# Nanobody substitutions against an ArsR family regulator

The target is an ArsR family transcriptional regulator from Gleimia.

Target sequence: MSDYSIDEFTAVVDLFKALASRKRLEILRILFDSPKCVHEICELVEISQPLASQHLRVLRQAKIIALESRGRENIYSIADEHVRHLVIDAIEHMSE

Starting nanobody, numbered sequentially along the chain: EVQLVESGGGLVQAGGSLRLSCVASGIDLDLHLMAWYRQPPGNERDWVATIFNTNIDYADSVKGRFTVSRDNAKNTLYLQMNSLEPEDTATYYCWDLDDLIWGQGTLVTVSS

Modelled complex:
Amino acid sequence: MSDYSIDEFTAVVDLFKALASRKRLEILRILFDSPKCVHEICELVEISQPLASQHLRVLRQAKIIALESRGRENIYSIADEHVRHLVIDAIEHMSE
Amino acid sequence: EVQLVESGGGLVQAGGSLRLSCVASGIDLDLHLMAWYRQPPGNERDWVATIFNTNIDYADSVKGRFTVSRDNAKNTLYLQMNSLEPEDTATYYCWDLDDLIWGQGTLVTVSS
């Protein structure tokens, strides 16, 4: 439950906190190409499934990614196109 | 250098309480995904609780008995453990899941 009268920047700070992690940025980067299951994420980012699941939960709670259960697999995808553009722009800018 | 130092463990009778601390240096705890884990004697590490920003999640086995809190001014993570049972006997660790750093652990022994 939010109290807007406390801090109008609270949601923005929460977004930046969710993005302030090397592992979460690595996860987002591979999801920019296509949706992926947890096993693909673990393989590409080179982390264990318990660790990946914790980082994915942070991104889902921040509504940056979405989870769809498809049969026996959980498929993750980028859910916020504004955040996609923000992160892509930041990565491209810092690599110039 | 990132370091996590747990403290507050000890011997306590069943039904008792303990408060564990994890003092962090080299990071700001409010920016990191942090967890408490425990390793019972002869067993693997089990998840206890996770805290990120304002979100806290607990393992079913400790819900209602354990409470996680964070003091950003002291850069310290706490685990308040109430209604302790012998099954809670373990070495308790804090873990920085962003930097992949574990503390050295603090032993909690719950006697019946």

All structures and binding changes here are computed predictions, not measurements.

## The CDR loops

Q: What do p.Phe52Trp and p.Asn53Lys do in the binder's CDR2?

A: The pair is computed to be strongly unfavorable against the starting design. Binder Phe52 rests against target Lys17, Ala18, Arg24 and Val58, while Asn53 hydrogen-bonds to target Asp14 and Lys17. The variant has no reliable placement. Tryptophan may be too bulky, or lysine may repel target Lys17, but the trial cannot separate them.

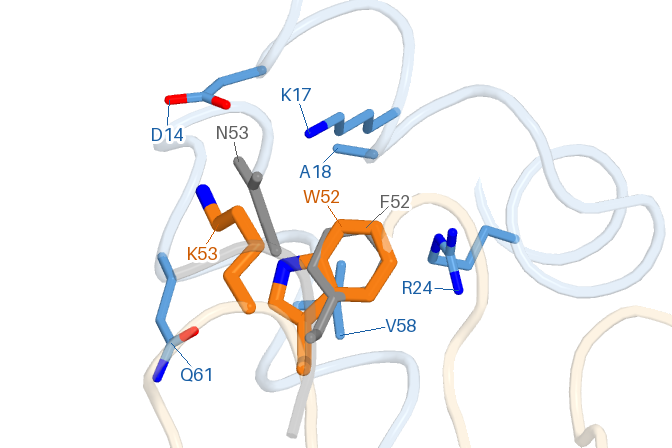
Binder p.Phe52Trp and p.Asn53Lys near target Asp14, Lys17 and Val58, with old side chains gray, new ones orange and target residues blue. Only one of the repeated predictions is pictured each time, with dashes for its possible hydrogen bonds; only those that persist from model to model count as bonds in the text.

Q: How does p.Leu31Lys in CDR1 fare with p.Asp98Pro in CDR3?

A: This trial is also computed to be very unfavorable. Binder Leu31 touches target Lys17, and Asp98 forms a hydrogen bond with target Ser21 and a salt bridge with target Arg24. The new contacts are uncertain, but lysine could bring like charges together, and proline lacks the carboxylate for either polar bond.

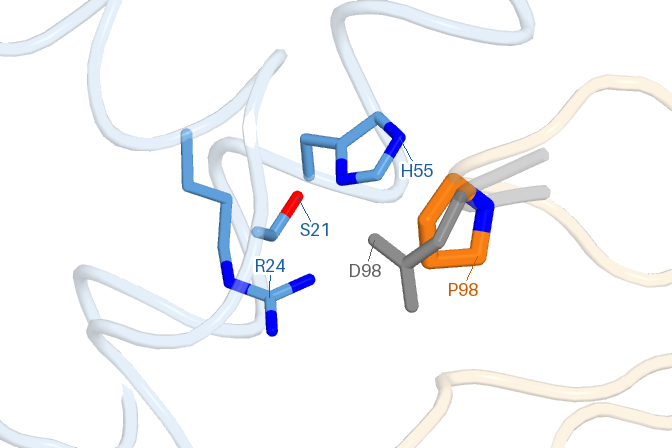
Binder p.Asp98Pro, overlaid on the earlier design's pose, near target Ser21, Arg24 and His55.

Q: What follows from p.Leu97Arg alone in CDR3?

A: It is computed to be unfavorable by a wide margin. Binder Leu97 lies against target Leu51 and Gln54, and its backbone hydrogen-bonds to target His55. No dependable pose emerges with arginine. Since arginine has the same backbone groups, the likelier problem is a long, charged side chain where leucine offers nonpolar packing.

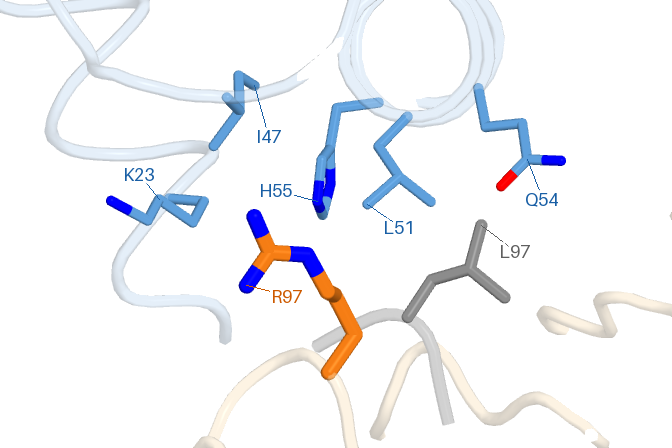
Binder p.Leu97Arg beside target Lys23, Leu51, Gln54 and His55.

Q: What happens when CDR1's p.Leu31Phe joins CDR2's p.Phe52Asn and p.Asn53Gly?

A: Together they are computed to be highly unfavorable. All three original binder residues contact target Lys17, and the variant cannot be positioned with confidence. Asparagine at 52 replaces the hydrophobic partner of target Val58, glycine removes a side chain able to hydrogen-bond, and phenylalanine adds bulk at 31. Any of these could contribute.

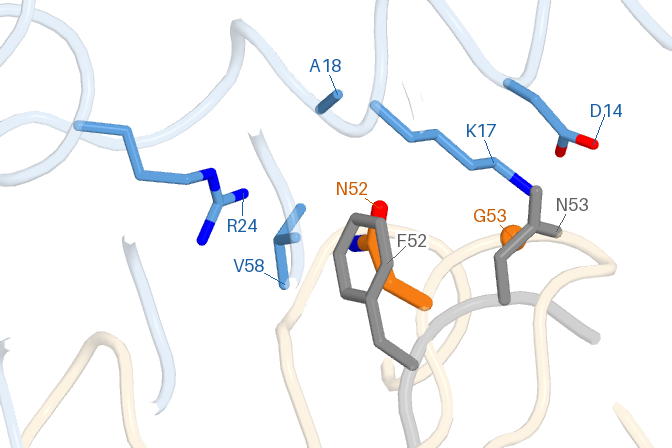
Binder p.Phe52Asn and p.Asn53Gly with target Asp14, Lys17, Arg24 and Val58.

Q: What is the effect of CDR2's p.Phe52Leu by itself?

A: The substitution is computed to be unfavorable, though less severely than the earlier trials. Leucine stays hydrophobic but is smaller than the ring that spans target Lys17, Ala18, Arg24 and Val58. Its contacts are unresolved, so reduced packing is only a plausible explanation in this otherwise unchanged binder.

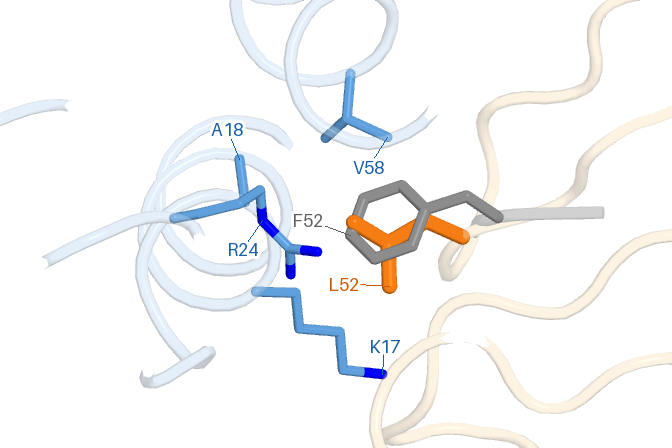
Binder p.Phe52Leu among target Lys17, Ala18, Arg24 and Val58.

Q: How does the binder respond to p.Leu33Asn in CDR1?

A: The change is computed to be strongly unfavorable. Binder Leu33 nestles against target Gln54, His55 and Val58, whereas the asparagine variant finds no convincing arrangement. The two side chains are roughly alike in size, which suggests that this spot depends on leucine's nonpolar character. Burying an amide is costly unless it finds hydrogen-bond partners.

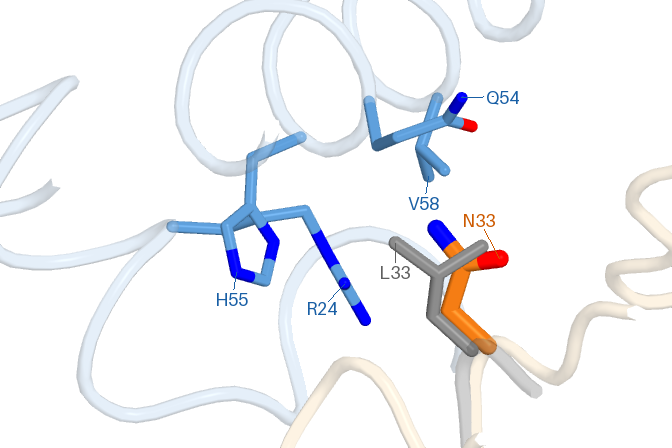
Binder p.Leu33Asn facing target Gln54, His55 and Val58.

## CDR2 and its partners in the other loops

Q: What comes of p.Asn55Gln in CDR2?

A: It is computed to be about neutral, and the starting design remains the running best. Both Asn55 and Gln55 of the binder lean on target Gln61. Glutamine keeps the amide and adds one methylene, apparently too small a difference to matter here.

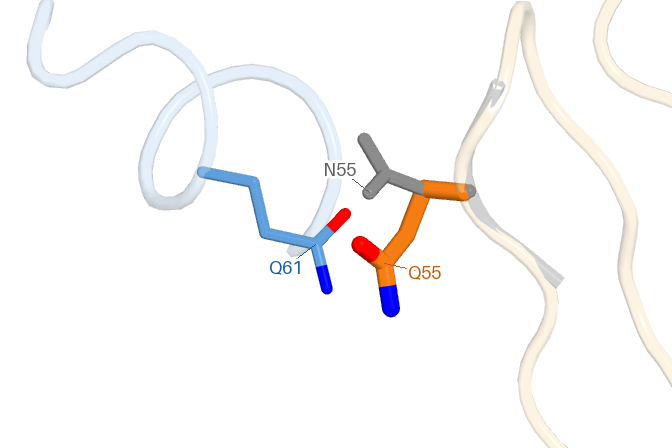
Binder p.Asn55Gln next to target Gln61.

Q: What about p.Thr50Ser and p.Asn53Ser in CDR2, with p.Leu97Val in CDR3?

A: This set is computed to be unfavorable. Binder Thr50 both touches and hydrogen-bonds to target Gln54, Asn53 bonds to target Asp14 and Lys17, and Leu97 covers target Leu51 and Gln54. Each replacement has similar chemistry in a smaller side chain. They may fall short of their partners, although the modelled pose is too doubtful to tell.

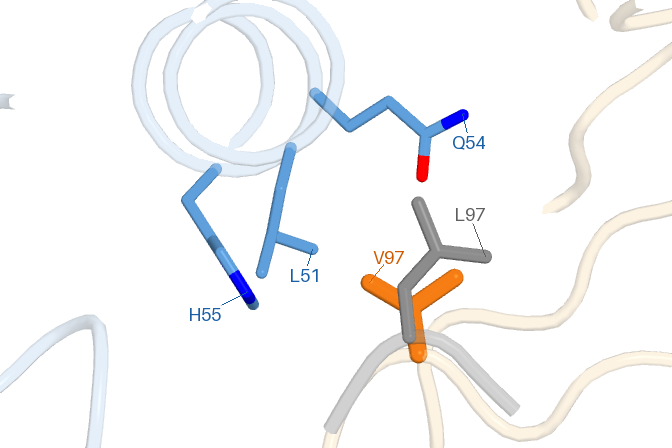
Binder p.Leu97Val near target Leu51, Gln54 and His55.

Q: How do p.Asn53Asp and p.Asn55Ile fare together in CDR2?

A: They are computed to be unfavorable. The binder's original amides meet target Asp14 and Lys17 from position 53, and target Gln61 from position 55. Aspartate could attract the lysine yet repel the target's aspartate, while isoleucine puts a branched hydrocarbon beside a polar residue. With the new geometry unsettled, neither substitution can be singled out.

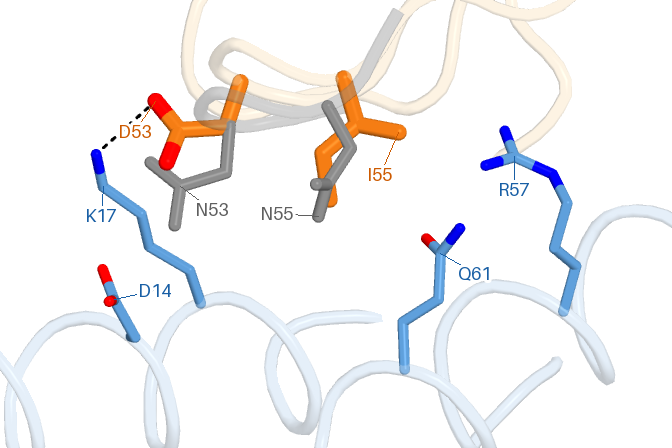
Binder p.Asn53Asp and p.Asn55Ile with target Asp14, Lys17, Arg57 and Gln61.

Q: What results from pairing p.Phe52Gly with p.Asn53Gln in the same loop?

A: The outcome is computed to be very unfavorable. Glycine leaves binder position 52 without a side chain for target Val58 and its neighbors, and may loosen the loop. Glutamine might also overshoot the bonds that binder Asn53 makes to target Asp14 and Lys17. No trustworthy pose is available to check either idea.

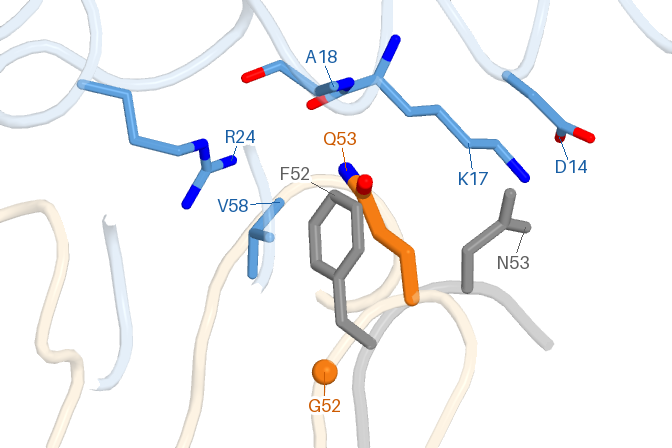
Binder p.Phe52Gly and p.Asn53Gln near target Asp14, Lys17, Ala18 and Val58.

Q: What do p.Leu33His in CDR1 and p.Phe52Pro and p.Asn55Gln in CDR2 do together?

A: The combination is computed to be strongly unfavorable, and its binding mode is unclear. Both binder residues that touch target Val58 change: histidine makes position 33 more polar, and proline constrains the backbone at 52. Because p.Asn55Gln is about neutral alone, the other two are the likelier causes.

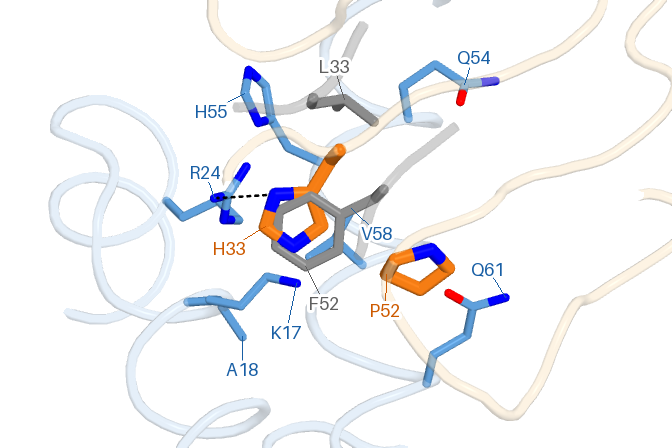
Binder p.Leu33His and p.Phe52Pro around target Arg24, Gln54, His55 and Val58.

Q: And if p.Leu33His comes with CDR2's p.Asp57Ser?

A: That too is computed to be highly unfavorable. Binder Asp57 lies against target Arg57 and forms a salt bridge that serine cannot make. The variant's contacts cannot be assigned, but every trial replacing binder Leu33 fares badly, which points to its packing against target Gln54, His55 and Val58. The running best is unchanged.

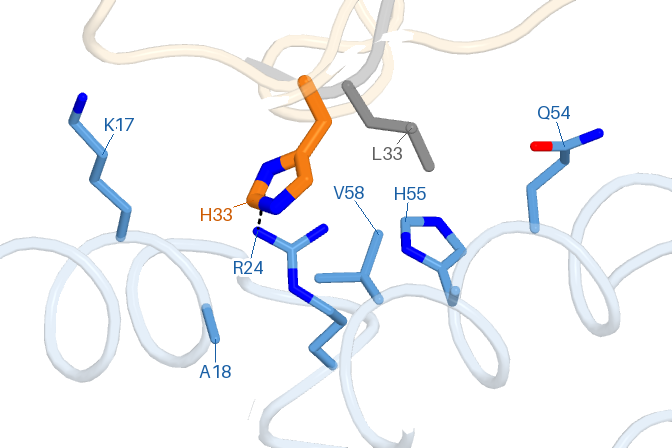
Binder p.Leu33His beside target Gln54, His55 and Val58.

## The CDR2 and CDR3 contact patches

Q: What happens with p.Phe52Leu and p.Asn55Gln in CDR2, plus p.Leu100Asp in CDR3?

A: The three are computed to be favorable and are carried forward in a new running best. Binder Leu52 keeps only target Val58 from the ring's former contacts, Gln55 just grazes target Gln61, and Asp100 meets target Leu51 as leucine does.

Contacts also shift elsewhere. The binder's framework Tyr37 gains a hydrogen bond to target Gln54, its Asn53 settles against target Lys17, and its Trp95 reaches target Pro50. Packing is lost between binder Leu31 and target Lys17, and between binder Thr50 and target Gln54. Alone, p.Phe52Leu is unfavorable and p.Asn55Gln neutral, so the gain appears to need p.Leu100Asp or the combination. Added negative charge may suit a site rich in lysine and arginine, but binder Asp100 shows no salt bridge.

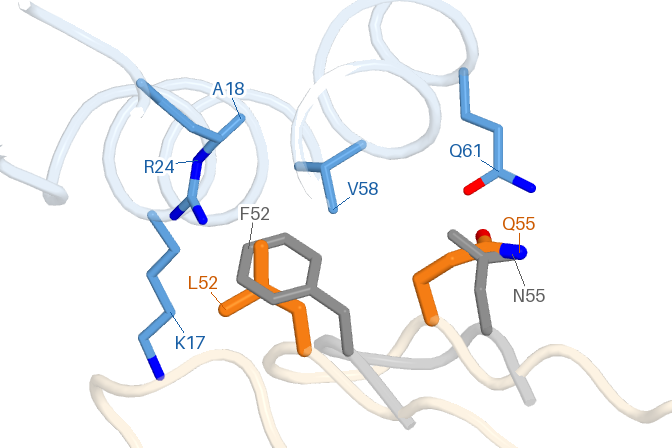
Binder p.Phe52Leu and p.Asn55Gln with target Lys17, Arg24, Val58 and Gln61.

Q: What does p.Asp98Glu do in CDR3 of this running best?

A: It is computed to be favorable and is kept. Like aspartate, binder Glu98 hydrogen-bonds to target Ser21 and forms a salt bridge with target Arg24. The unchanged partners do not explain the gain, though the extra methylene may let the carboxylate reach them with less strain.

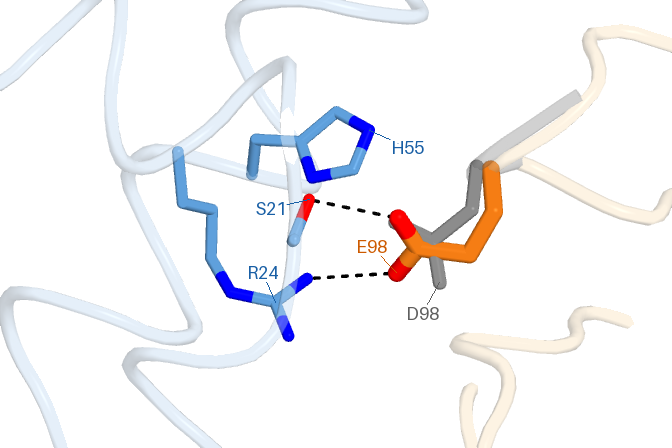
Binder p.Asp98Glu near target Ser21, Arg24 and His55.

Q: How do p.Asn53Asp and p.Asp57Asn fare in CDR2?

A: Computed to be favorable, both join the running best. Binder Asp53 stays against target Lys17 and trades the asparagine's hydrogen bonds for a salt bridge to that lysine, despite the like charge of target Asp14 nearby. Binder Asn57 gives up the salt bridge to target Arg57 but still touches it, and retains the running best's hydrogen bond to target Gln61.

In effect, a negative charge moves along the loop. The earlier, unfavorable trial with p.Asn53Asp has a different companion and background, so the benefit may depend on context, and neither substitution earns sole credit.

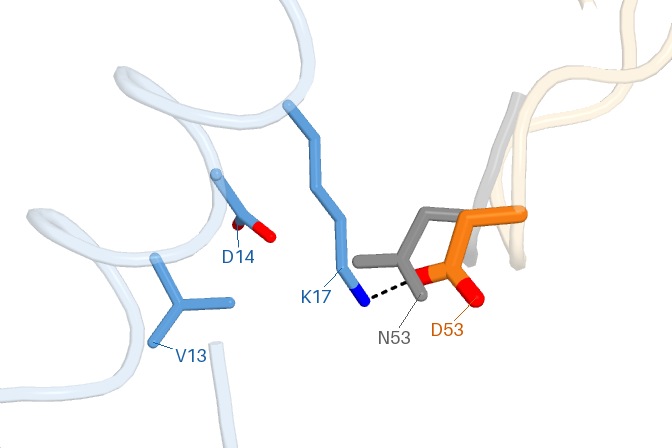
Binder p.Asn53Asp beside target Val13, Asp14 and Lys17.

Q: What follows from p.Leu52Ser in CDR2, with p.Leu97Val and p.Asp100Leu in CDR3?

A: This trial is computed to be strongly unfavorable, so the running best stands. Binder Leu52 contacts target Val58, while binder Leu97 and Asp100 meet target Leu51. The variant lacks a credible pose. Serine and valine probably reduce hydrophobic packing, and restoring leucine at 100 removes a negative charge, but their shares in the loss are unknown.

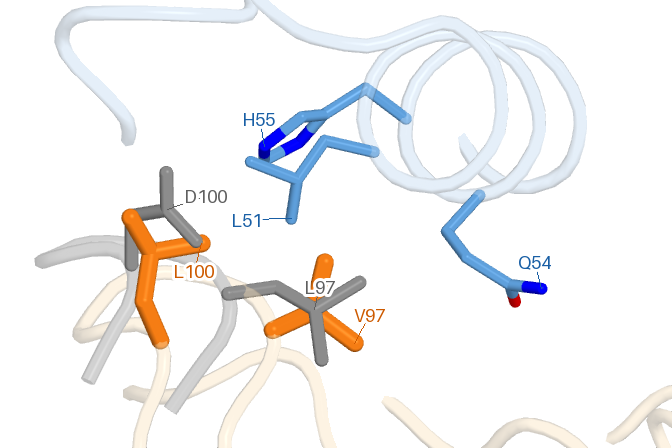
Binder p.Leu97Val and p.Asp100Leu near target Leu51, Gln54 and His55.

## The whole interface

The overall best design carries p.Phe52Leu, p.Asn53Asp, p.Asn55Gln, p.Asp57Asn, p.Asp98Glu and p.Leu100Asp. It is computed to be far more favorable than the start, with a confidently predicted interface.

Final sequence: EVQLVESGGGLVQAGGSLRLSCVASGIDLDLHLMAWYRQPPGNERDWVATILDTQINYADSVKGRFTVSRDNAKNTLYLQMNSLEPEDTATYYCWDLEDDIWGQGTLVTVSS

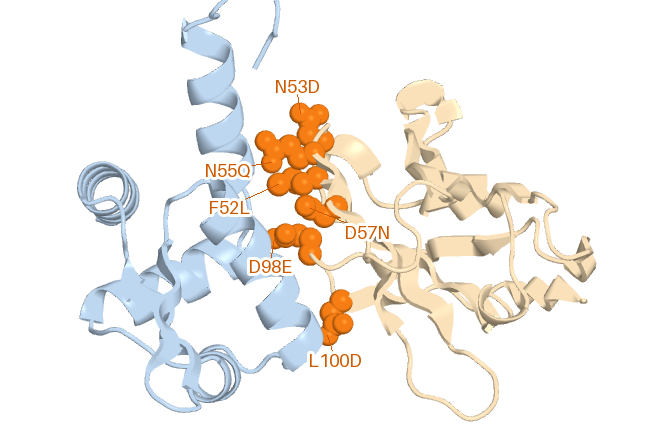
The final complex, with the target pale blue, the binder pale orange and side chains that differ from the start as orange spheres.

The predictions favor a hydrophobic center on the binder: Leu33 and Leu52 against target Val58, and Trp95 and Leu97 against target Leu51. Binder Tyr37 and Thr50 hydrogen-bond to target Gln54, and the binder's framework Trp47 lies against target Gln54 and Arg57, although positions 37, 47 and 95 are never varied.

Around that center they favor acidic and polar side chains. Binder Asp53 pairs with target Lys17, Asn57 bonds to target Gln61, and Asp100 sits by target Leu51. Binder Glu98, the only gain isolated by a single substitution, hydrogen-bonds in the final model to target Ser21 and the backbone of target Arg22. Either amide suits binder position 55.

The predictions argue most directly against asparagine at binder position 33 and arginine at 97. With less certainty, since these come from combined substitutions, they also disfavor histidine at 33, small, polar or proline residues at 52, valine at 97, proline at 98, and lysine at 31 or 53 near target Lys17.